# Editing an antibody Fv against an Acuticoccus response regulatory domain-containing protein

Target sequence: MQTFMSEFAPRDRAPRILIVEDEMFIGLELSMIVEEAGFEPIGPVADLDGAHTLLSTERPDIAILDINLGPNVTSAPVAETLSALAVPFVYLSGYSANYVRDNMPPAPLLSKPVDPNAVLSEIRRALTRETDAGGSPQEA

Starting heavy (HC) and light (LC) chains, each numbered sequentially: VH: EVQLLESGGGLVQPGGSLRLSCAASGFNSRYQAMMWVRQAPGKGLEWVSGILGSGSDKVYADSVKGRFTISRDNSKNTLYLQMNSLRAEDTAVYYCAYFFFDYGTLELKEIWGQGTMVTVSS VL: DIQMTQSPSTLSASVGDRVTITCRASQSKEYSLAWYQQKPGKAPKLLIYKASNLQSGVPSRFSGSGSGTEFTLTISSLQPDDFATYYCQQDSKSLTFGQGTKVEIK

Structure prediction before any mutation:
């Protein structure tokens, strides 16, 4: 027998948030932010190989992507993979909006330093768009 | 209450191997960053290797790539450093360090071990 | 690996002095830099993370600032407990330390 609440909440899982971030303390901070809000952080992973390995075994509901993953390395390949999987994502960046628009797959952009409310607002907004679109098979 | 206990250091000949362990007690964070940092006698700190996030993301300093392997066993709360093909320049005190955010206090916590000495000498 | 260069390598100062240590990164990492203090025979102690965030329990005379490729650790009024070696560290993928700055009694 389930507790009182489990009788009324079948099949719900906390949404799973992939974090792709090469800066250790920012990755830890993001993990805390999403977990405190009731989400499940997965990662953080610091590079393309780590992200693709994780995506081969995990199914995130949303991803947060730092754009710069190292010298001459961006998260664009991970963004392309997420797009192919129909997984929504949000960029976290110190780069300008113009650079992102011209060089990265389109997605919402959040500035560093990390603002917890902005991060959570974009996650919630992305989840709402998925729900609104999901009455039948269709693309986002 | 949270403690790190390093072990596995010692004297080894060039070309030999050692496995360092860093056992953690008193904390149970799902998300943490862990690293090995070494310091040769009289010298500065040198980062050696780290595990970020869930444990699939392992990074190494160029000086140890291909020779050292970092790993962890979450069921034992233990971090490892397998050191192969050891060289004289690997002689150092090796520290492990753990970093995590404490959700109850919303503070970054850091914990260092006391260090274990590795001596590579003929 | 990203190079971290500290200046000065050694600094002589008296109790009460304002002390400034500079760290230059080979790449722009505004929010990835950490500062550590180390006394002989002891493990390092984190002072500052993400360039300017003071670690819990660290006295307020310590502060960090900087952006781009230049970062500064400042001790506003040096105390006897502050004679130690200080390291900057980039906390991106390579986690590289600077070579250290030893703060000695003048």
């Amino acid at each position: 027998m389930q507790t009182f609440m489990s009788e009324f909440a079948p099949r719900d899982r906390a949404p799973r948030i992939l974090i792709v971030e090469d800066e250790m303390f920012i990755g830890l901070e993001l993990s805390m932010i999403v977990e405190e809000a009731g989400f499940e952080p997965i990662g953080p992973v610091a590079d393309l190989d780590g992200a693709h390995t994780l995506l081969s075994t995990e199914r995130p509901d949303i991803a947060i992507l730092d754009i710069n993953l190292g010298p001459n390395v961006t998260s664009a390949p991970v963004a392309e993979t997420l797009s192919a999987l129909a997984v929504p994502f949000v960029y976290l960046s110190g780069y300008s909006a113009n650079y992102v628009r011209d060089n990265m797959p389109p997605a919402p952009l959040l500035s560093k330093p990390v603002d917890p409310n902005a991060v959570l607002s974009e996650i919630r907004r992305a989840l709402t768009r998925e729900t609104d679109a999901g009455g039948s098979p269709q693309e986002a | 209450e949270v403690q790190l206990l390093e072990s596995g250091g010692g004297l080894v000949q060039p070309g030999g191997s050692l496995r360092l362990s860093c056992a953690a007690s008193g904390f149970n964070s799902r998300y943490q960053a862990m690293m090995w940092v070494r310091q040769a006698p009289g010298k500065g700190l040198e980062w050696v290797s780290g595990i970020l996030g869930s444990g699939s993301d392992k990074v190494y300093a160029d000086s140890v790539k291909g020779r050292f392997t970092i790993s962890r066993d979450n069921s034992k709360n233990t971090l490892y450093l397998q050191m192969n093909s050891l060289r004289a320049e690997d002689t150092a005190v090796y520290y492990c360090a753990y970093f995590f955010f404490d959700y109850g206090t919303l503070e970054l916590k850091e914990i260092w071990g006391q260090g274990t000495m590795v001596t590579v000498s003929s | 690996d990203i190079q971290m260069t500290q200046s000065p390598s050694t600094l002589s100062a008296s109790v009460g002095d304002r002390v400034t240590i500079t760290c230059r990164a080979s790449q722009s990492k505004e929010y990835s830099l950490a500062w550590y203090q180390q006394k002989p025979g002891k493990a390092p102690k984190l002072l500052i993370y993400k360039a300017s965030n003071l670690q819990s329990g660290v006295p307020s005379r310590f502060s960090g600032s900087g952006s781009g490729t230049e970062f500064t650790l400042t001790i506003s009024s040096l105390q006897p407990d502050d004679f130690a070696t200080y390291y900057c560290q980039q906390d991106s993928k390579s986690l590289t330390f600077g070579q250290g700055t030893k703060v000695e009694i003048k």

Every structure and outcome here was predicted by computation, and none was measured at the bench.

## Round 1: HC Y31N

HC Y31N was predicted to be far better and became the incumbent. In CDR-H1, the tyrosine had rested against target S31, E35 and P41, hydrogen-bonding to the P41 backbone. Asparagine kept the S31 contact and hydrogen-bonded to E35, suggesting that a compact polar side chain suited this polar stretch of helix.

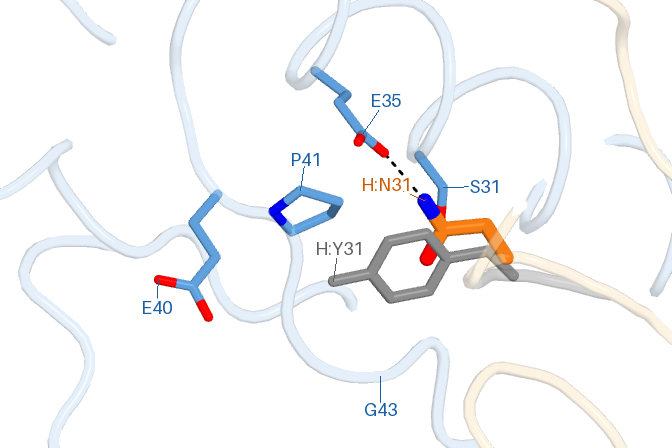
HC Y31N, with the old side chain gray, the new one orange, and target residues including S31, E35 and P41 blue. Only one of the repeated predictions is pictured each time, with dashes for its possible hydrogen bonds; the text counts only contacts that most of the models share.

## Round 2: HC D57E/HC L106F/LC S92D

With HC D57E/HC L106F/LC S92D, the binder's predicted hold was far weaker. HC D57 had hydrogen-bonded to the target's A46 backbone, HC L106 had touched target M32, and LC S92 had hydrogen-bonded to target D22. The variant could not be placed reliably. An aspartate beside D22 may have been repelled, but no edit was tested alone.

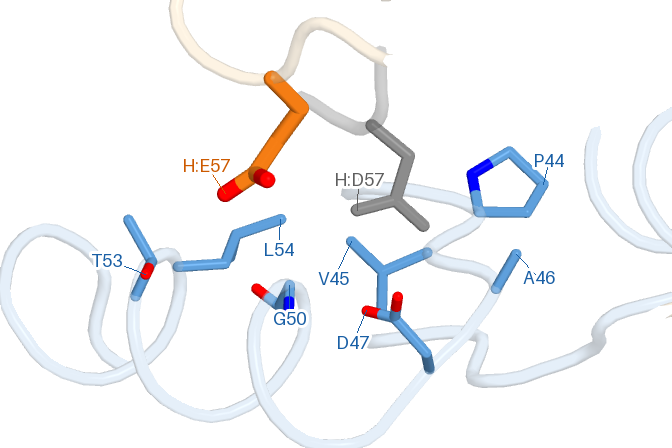
HC D57E, overlaid on the earlier design's pose, near target V45, A46 and D47.

## Round 3: HC N31Y/HC F101D/LC K29F

The affinity of HC N31Y/HC F101D/LC K29F was estimated to be far below the incumbent's. These edits undid round 1, put a charge where HC F101 had met target L28, E29 and M32, and removed the lysine bridging to target D22. Any of them could have hurt, and no trustworthy binding geometry emerged.

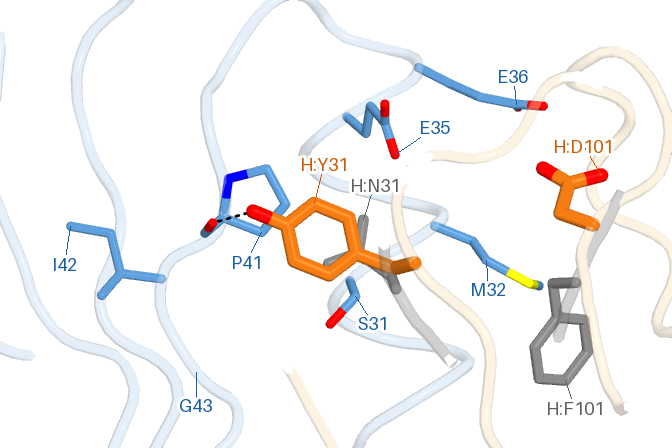
HC N31Y/HC F101D with target S31, M32, E35 and P41.

## Round 4: HC Q32N

For HC Q32N, the computed call was better, and it joined the incumbent. Both amides only grazed target L28, so direct contact did not explain the gain. The shorter side chain may have let the loops resettle: HC M35 and HC F101 reached target F25 and HC L52 reached target P44, although other contacts lapsed.

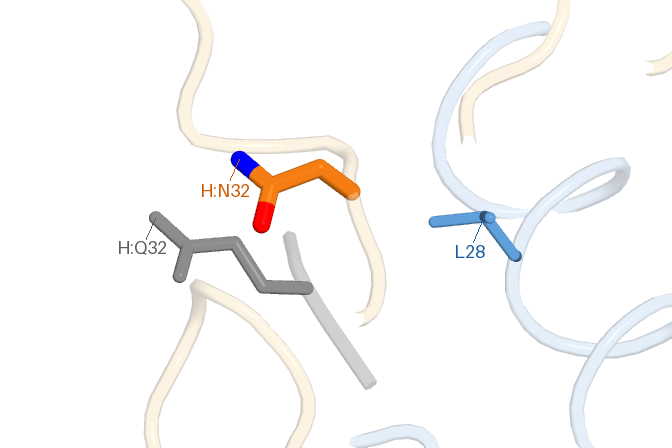
HC Q32N beside target L28.

## Round 5: HC N32M/HC F100I/HC F101Y

In the HC N32M/HC F100I/HC F101Y variant, the modelled hold was weaker. HC positions 32 and 100 still only brushed target L28. At HC 101, in CDR-H3, tyrosine kept target L28, E29 and M32 but lost F25, a possible cost that this round could not separate from the other edits.

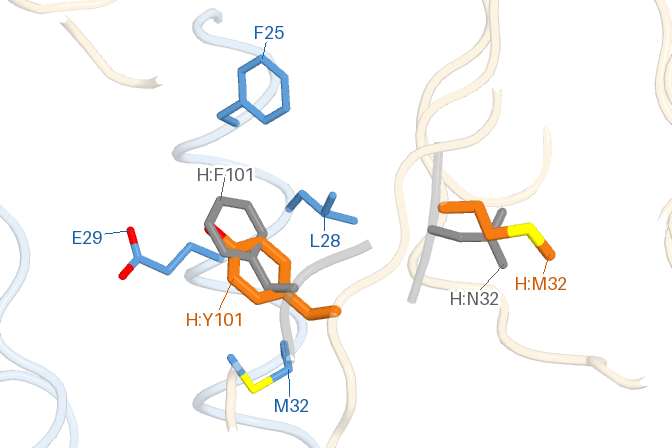
HC F101Y/HC N32M with target F25, L28, E29 and M32.

## Round 6: HC F100W

HC F100W had an estimated affinity close to the incumbent's and was not kept. Like phenylalanine, tryptophan merely skimmed target L28, while contacts elsewhere came and went. The larger ring apparently found little extra surface to cover.

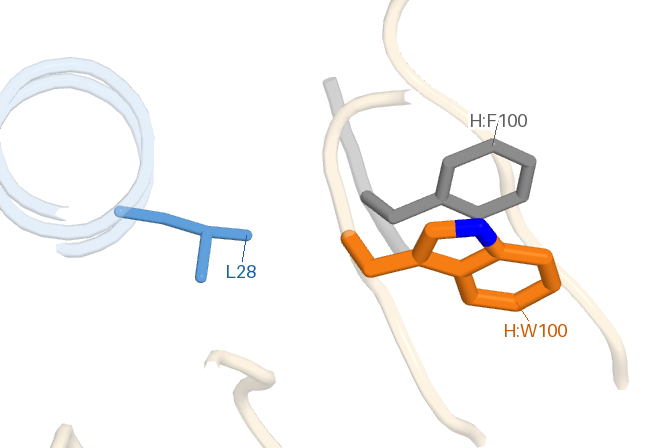
HC F100W beside target L28.

## Round 7: HC N32Q/HC L52Q/HC F99L

The prediction for HC N32Q/HC L52Q/HC F99L was far worse. HC L52 had lain against target M24 and P44, and HC F99 against target F25, but the variant's placement was too uncertain to read new contacts. Adding polarity and removing a ring may have spoiled this nonpolar packing, though the round 4 edit was also reversed.

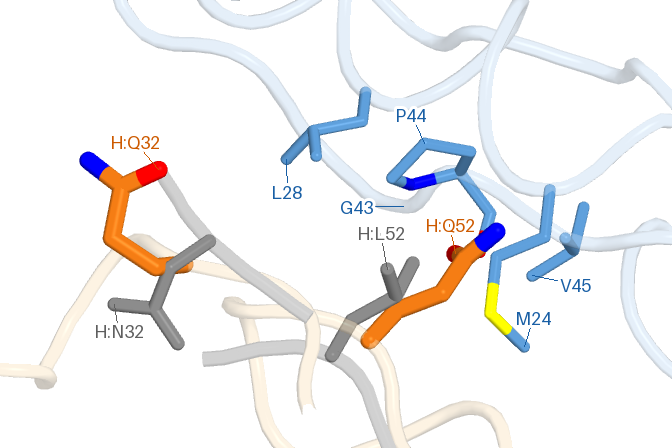
HC L52Q/HC N32Q, overlaid on the earlier design's pose, with target M24, L28 and P44.

## Round 8: HC N31K/HC F101K/HC Y103R

With HC N31K/HC F101K/HC Y103R, the expected hold was much weaker. HC K31 touched target P41 but lacked the hydrogen bond to E35. HC K101 retained only target M32, and HC R103 made no lasting contact where tyrosine had covered target M32 and E36. Despite the helix's glutamates, positive charges seemed a poor exchange for aromatic packing and a hydrogen bond.

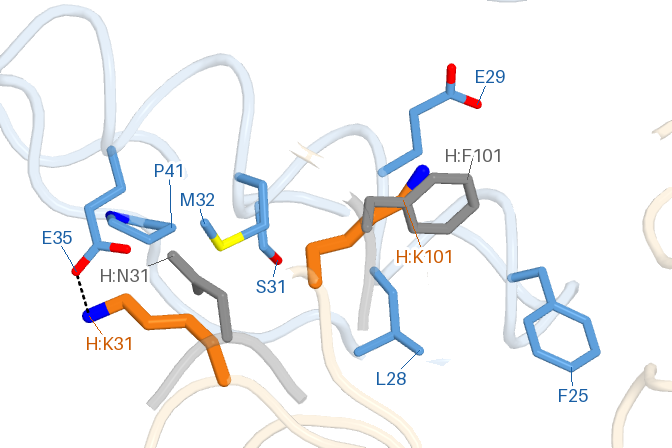
HC F101K/HC N31K with target F25, L28, M32, E35 and P41.

## Round 9: LC D91V

The estimated affinity of LC D91V was about level with the incumbent's, so the edit was dropped. In CDR-L3, aspartate had sat near the like charge of target E23 while hydrogen-bonding to the M24 and F25 backbone. Valine still touched all three and made a backbone-to-backbone hydrogen bond with M24. Relief from repulsion may have offset the lost bond to F25.

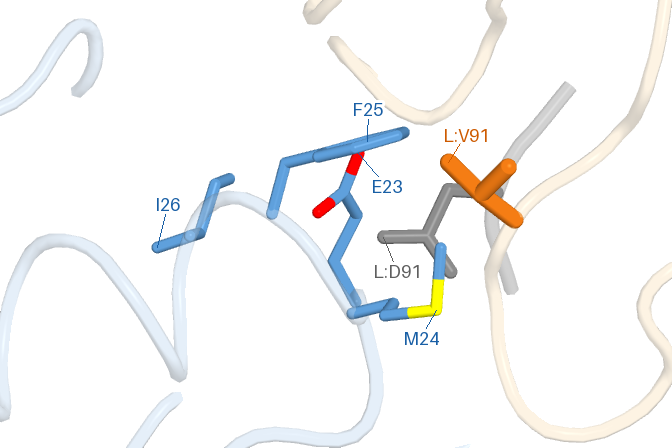
LC D91V with target E23, M24, F25 and I26.

## Round 10: HC M35V

HC M35V was computed to be worse. Methionine had reached target F25, whereas valine only grazed target M24, probably because it was too short. A new salt bridge from HC R30 to target E35 apparently did not compensate.

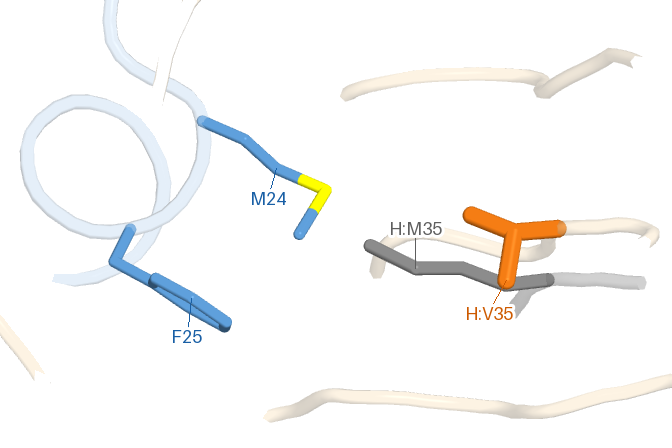
HC M35V beside target M24 and F25.

## Round 11: HC N31L/HC Y103W/LC K93M

In the HC N31L/HC Y103W/LC K93M variant, the predicted grip was far weaker. No dependable complex was obtained. Leucine could not reproduce the HC N31 side chain's hydrogen bonding, methionine could not replace the LC K93 salt bridge to target D47, and tryptophan added bulk beside target M32 and E36. Each was a plausible contributor.

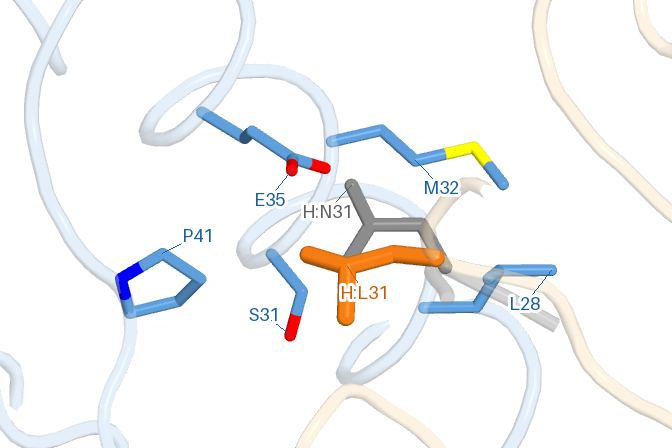
HC N31L with target S31, M32, E35 and P41.

## Round 12: HC G50I/LC Y31W/LC S92T

HC G50I/LC Y31W/LC S92T was estimated to bind about as tightly as the incumbent, which stayed. HC position 50 remained marginal to target M24, as did LC position 92 to target D22 and E23. LC W31 lost the tyrosine's contact with target K112, perhaps balanced by new backbone hydrogen bonds from LC S32 and LC D91.

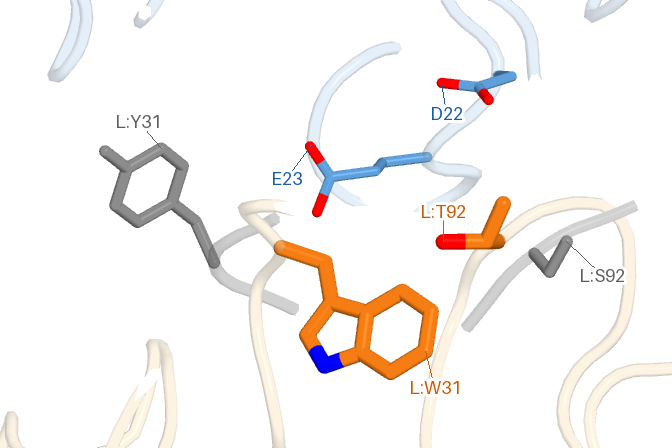
LC Y31W/LC S92T near target D22 and E23, with the old binder overlaid on the new pose.

## Round 13: HC S56W/HC D57I/LC Y31D

For HC S56W/HC D57I/LC Y31D, the prediction was little difference, and nothing was carried forward. Two previously marginal CDR-H2 positions now packed against the target, tryptophan on G43, V45 and L54, and isoleucine on P44, V45 and A46. However, LC D31 gave up target K112 and sat near the like-charged E23. Opposing effects may have cancelled.

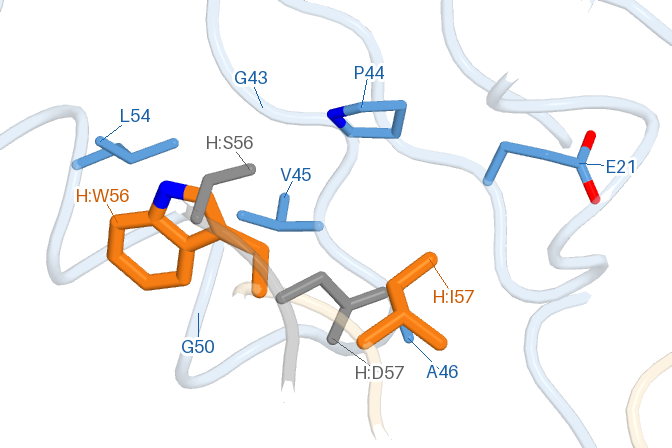
HC S56W/HC D57I with target G43, P44, V45, A46 and L54.

## Round 14: HC F101Y

With HC F101Y alone, the modelled hold was weaker. As in round 5, the ring kept target L28, E29 and M32 but lost F25, as did LC L95. HC M35 also lost F25 here. The added hydroxyl probably disturbed the packing around this nonpolar residue.

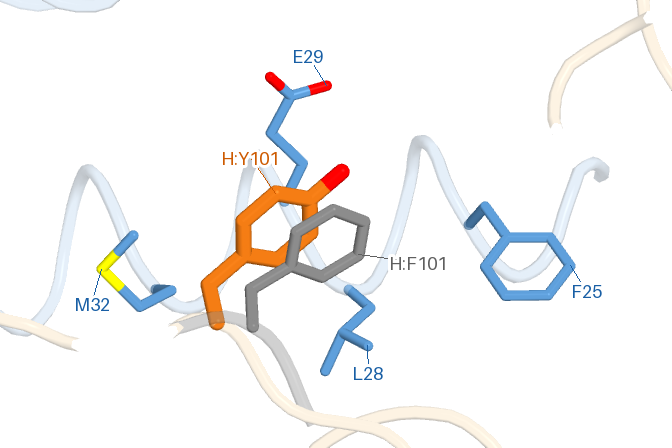
HC F101Y with target F25, L28, E29 and M32.

## Round 15: HC G53V/HC G55S/LC D91N

The affinity of HC G53V/HC G55S/LC D91N was estimated to exceed the incumbent's, and all three edits were kept. HC V53 reached target L28 and P44 where glycine had made no stable contact, while HC position 55 stayed unengaged. LC N91 removed the charge near target E23, touched F25 and bonded backbone to backbone with M24. New packing and reduced repulsion may both have helped, but neither was isolated. HC M35 and HC F101 lost target F25 even so, making those contacts an incomplete explanation of earlier rounds.

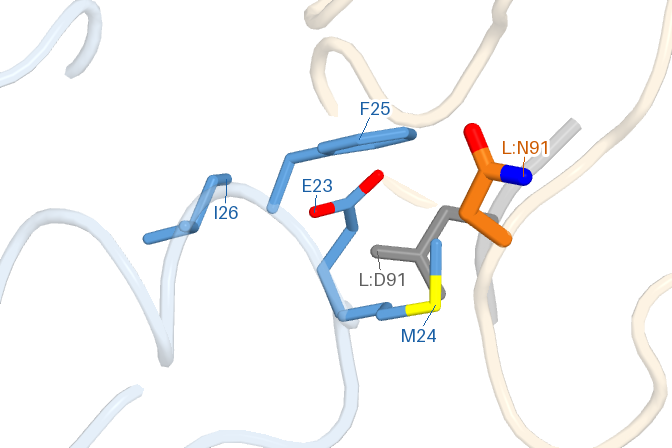
LC D91N with target E23, M24, F25 and I26.

## The final design

The best design carried HC Y31N/HC Q32N/HC G53V/HC G55S/LC D91N. It was predicted to be far better than the start, with a confidently modelled interface.

Final sequences: VH: EVQLLESGGGLVQPGGSLRLSCAASGFNSRNNAMMWVRQAPGKGLEWVSGILVSSSDKVYADSVKGRFTISRDNSKNTLYLQMNSLRAEDTAVYYCAYFFFDYGTLELKEIWGQGTMVTVSS VL: DIQMTQSPSTLSASVGDRVTITCRASQSKEYSLAWYQQKPGKAPKLLIYKASNLQSGVPSRFSGSGSGTEFTLTISSLQPDDFATYYCQQNSKSLTFGQGTKVEIK

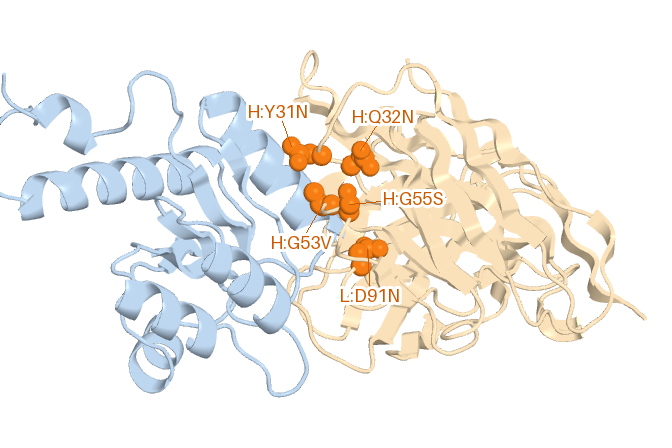
The final complex, with the target pale blue, the binder pale orange, and side chains that differ from the start as orange spheres.

## What this target wants from a binder

The predictions favored a nonpolar core around target M24, F25 and L28, supplied by HC A33, L52, V53, F99, F101 and L108 together with LC L46 and Y49. Single edits supported phenylalanine over tyrosine at HC 101, methionine over valine at HC 35, and asparagine at HC 31 and 32.

Around that core, the favored design met the target's acids with hydrogen bonds and salt bridges. HC R30, N31 and Y103 engaged target E35, LC K50 paired with target E29, and LC K29 with target E21, D22 and D66. LC 91 accepted neutral side chains while bonding to the target's M24 backbone, and extra bulk at HC 100 brought no predicted gain.

On the less certain evidence of combined edits, the predictions argued against replacing the aromatics at HC 101 and 103 with charges, making HC 52 polar, removing LC K29 or K93, and placing an acid beside target D22.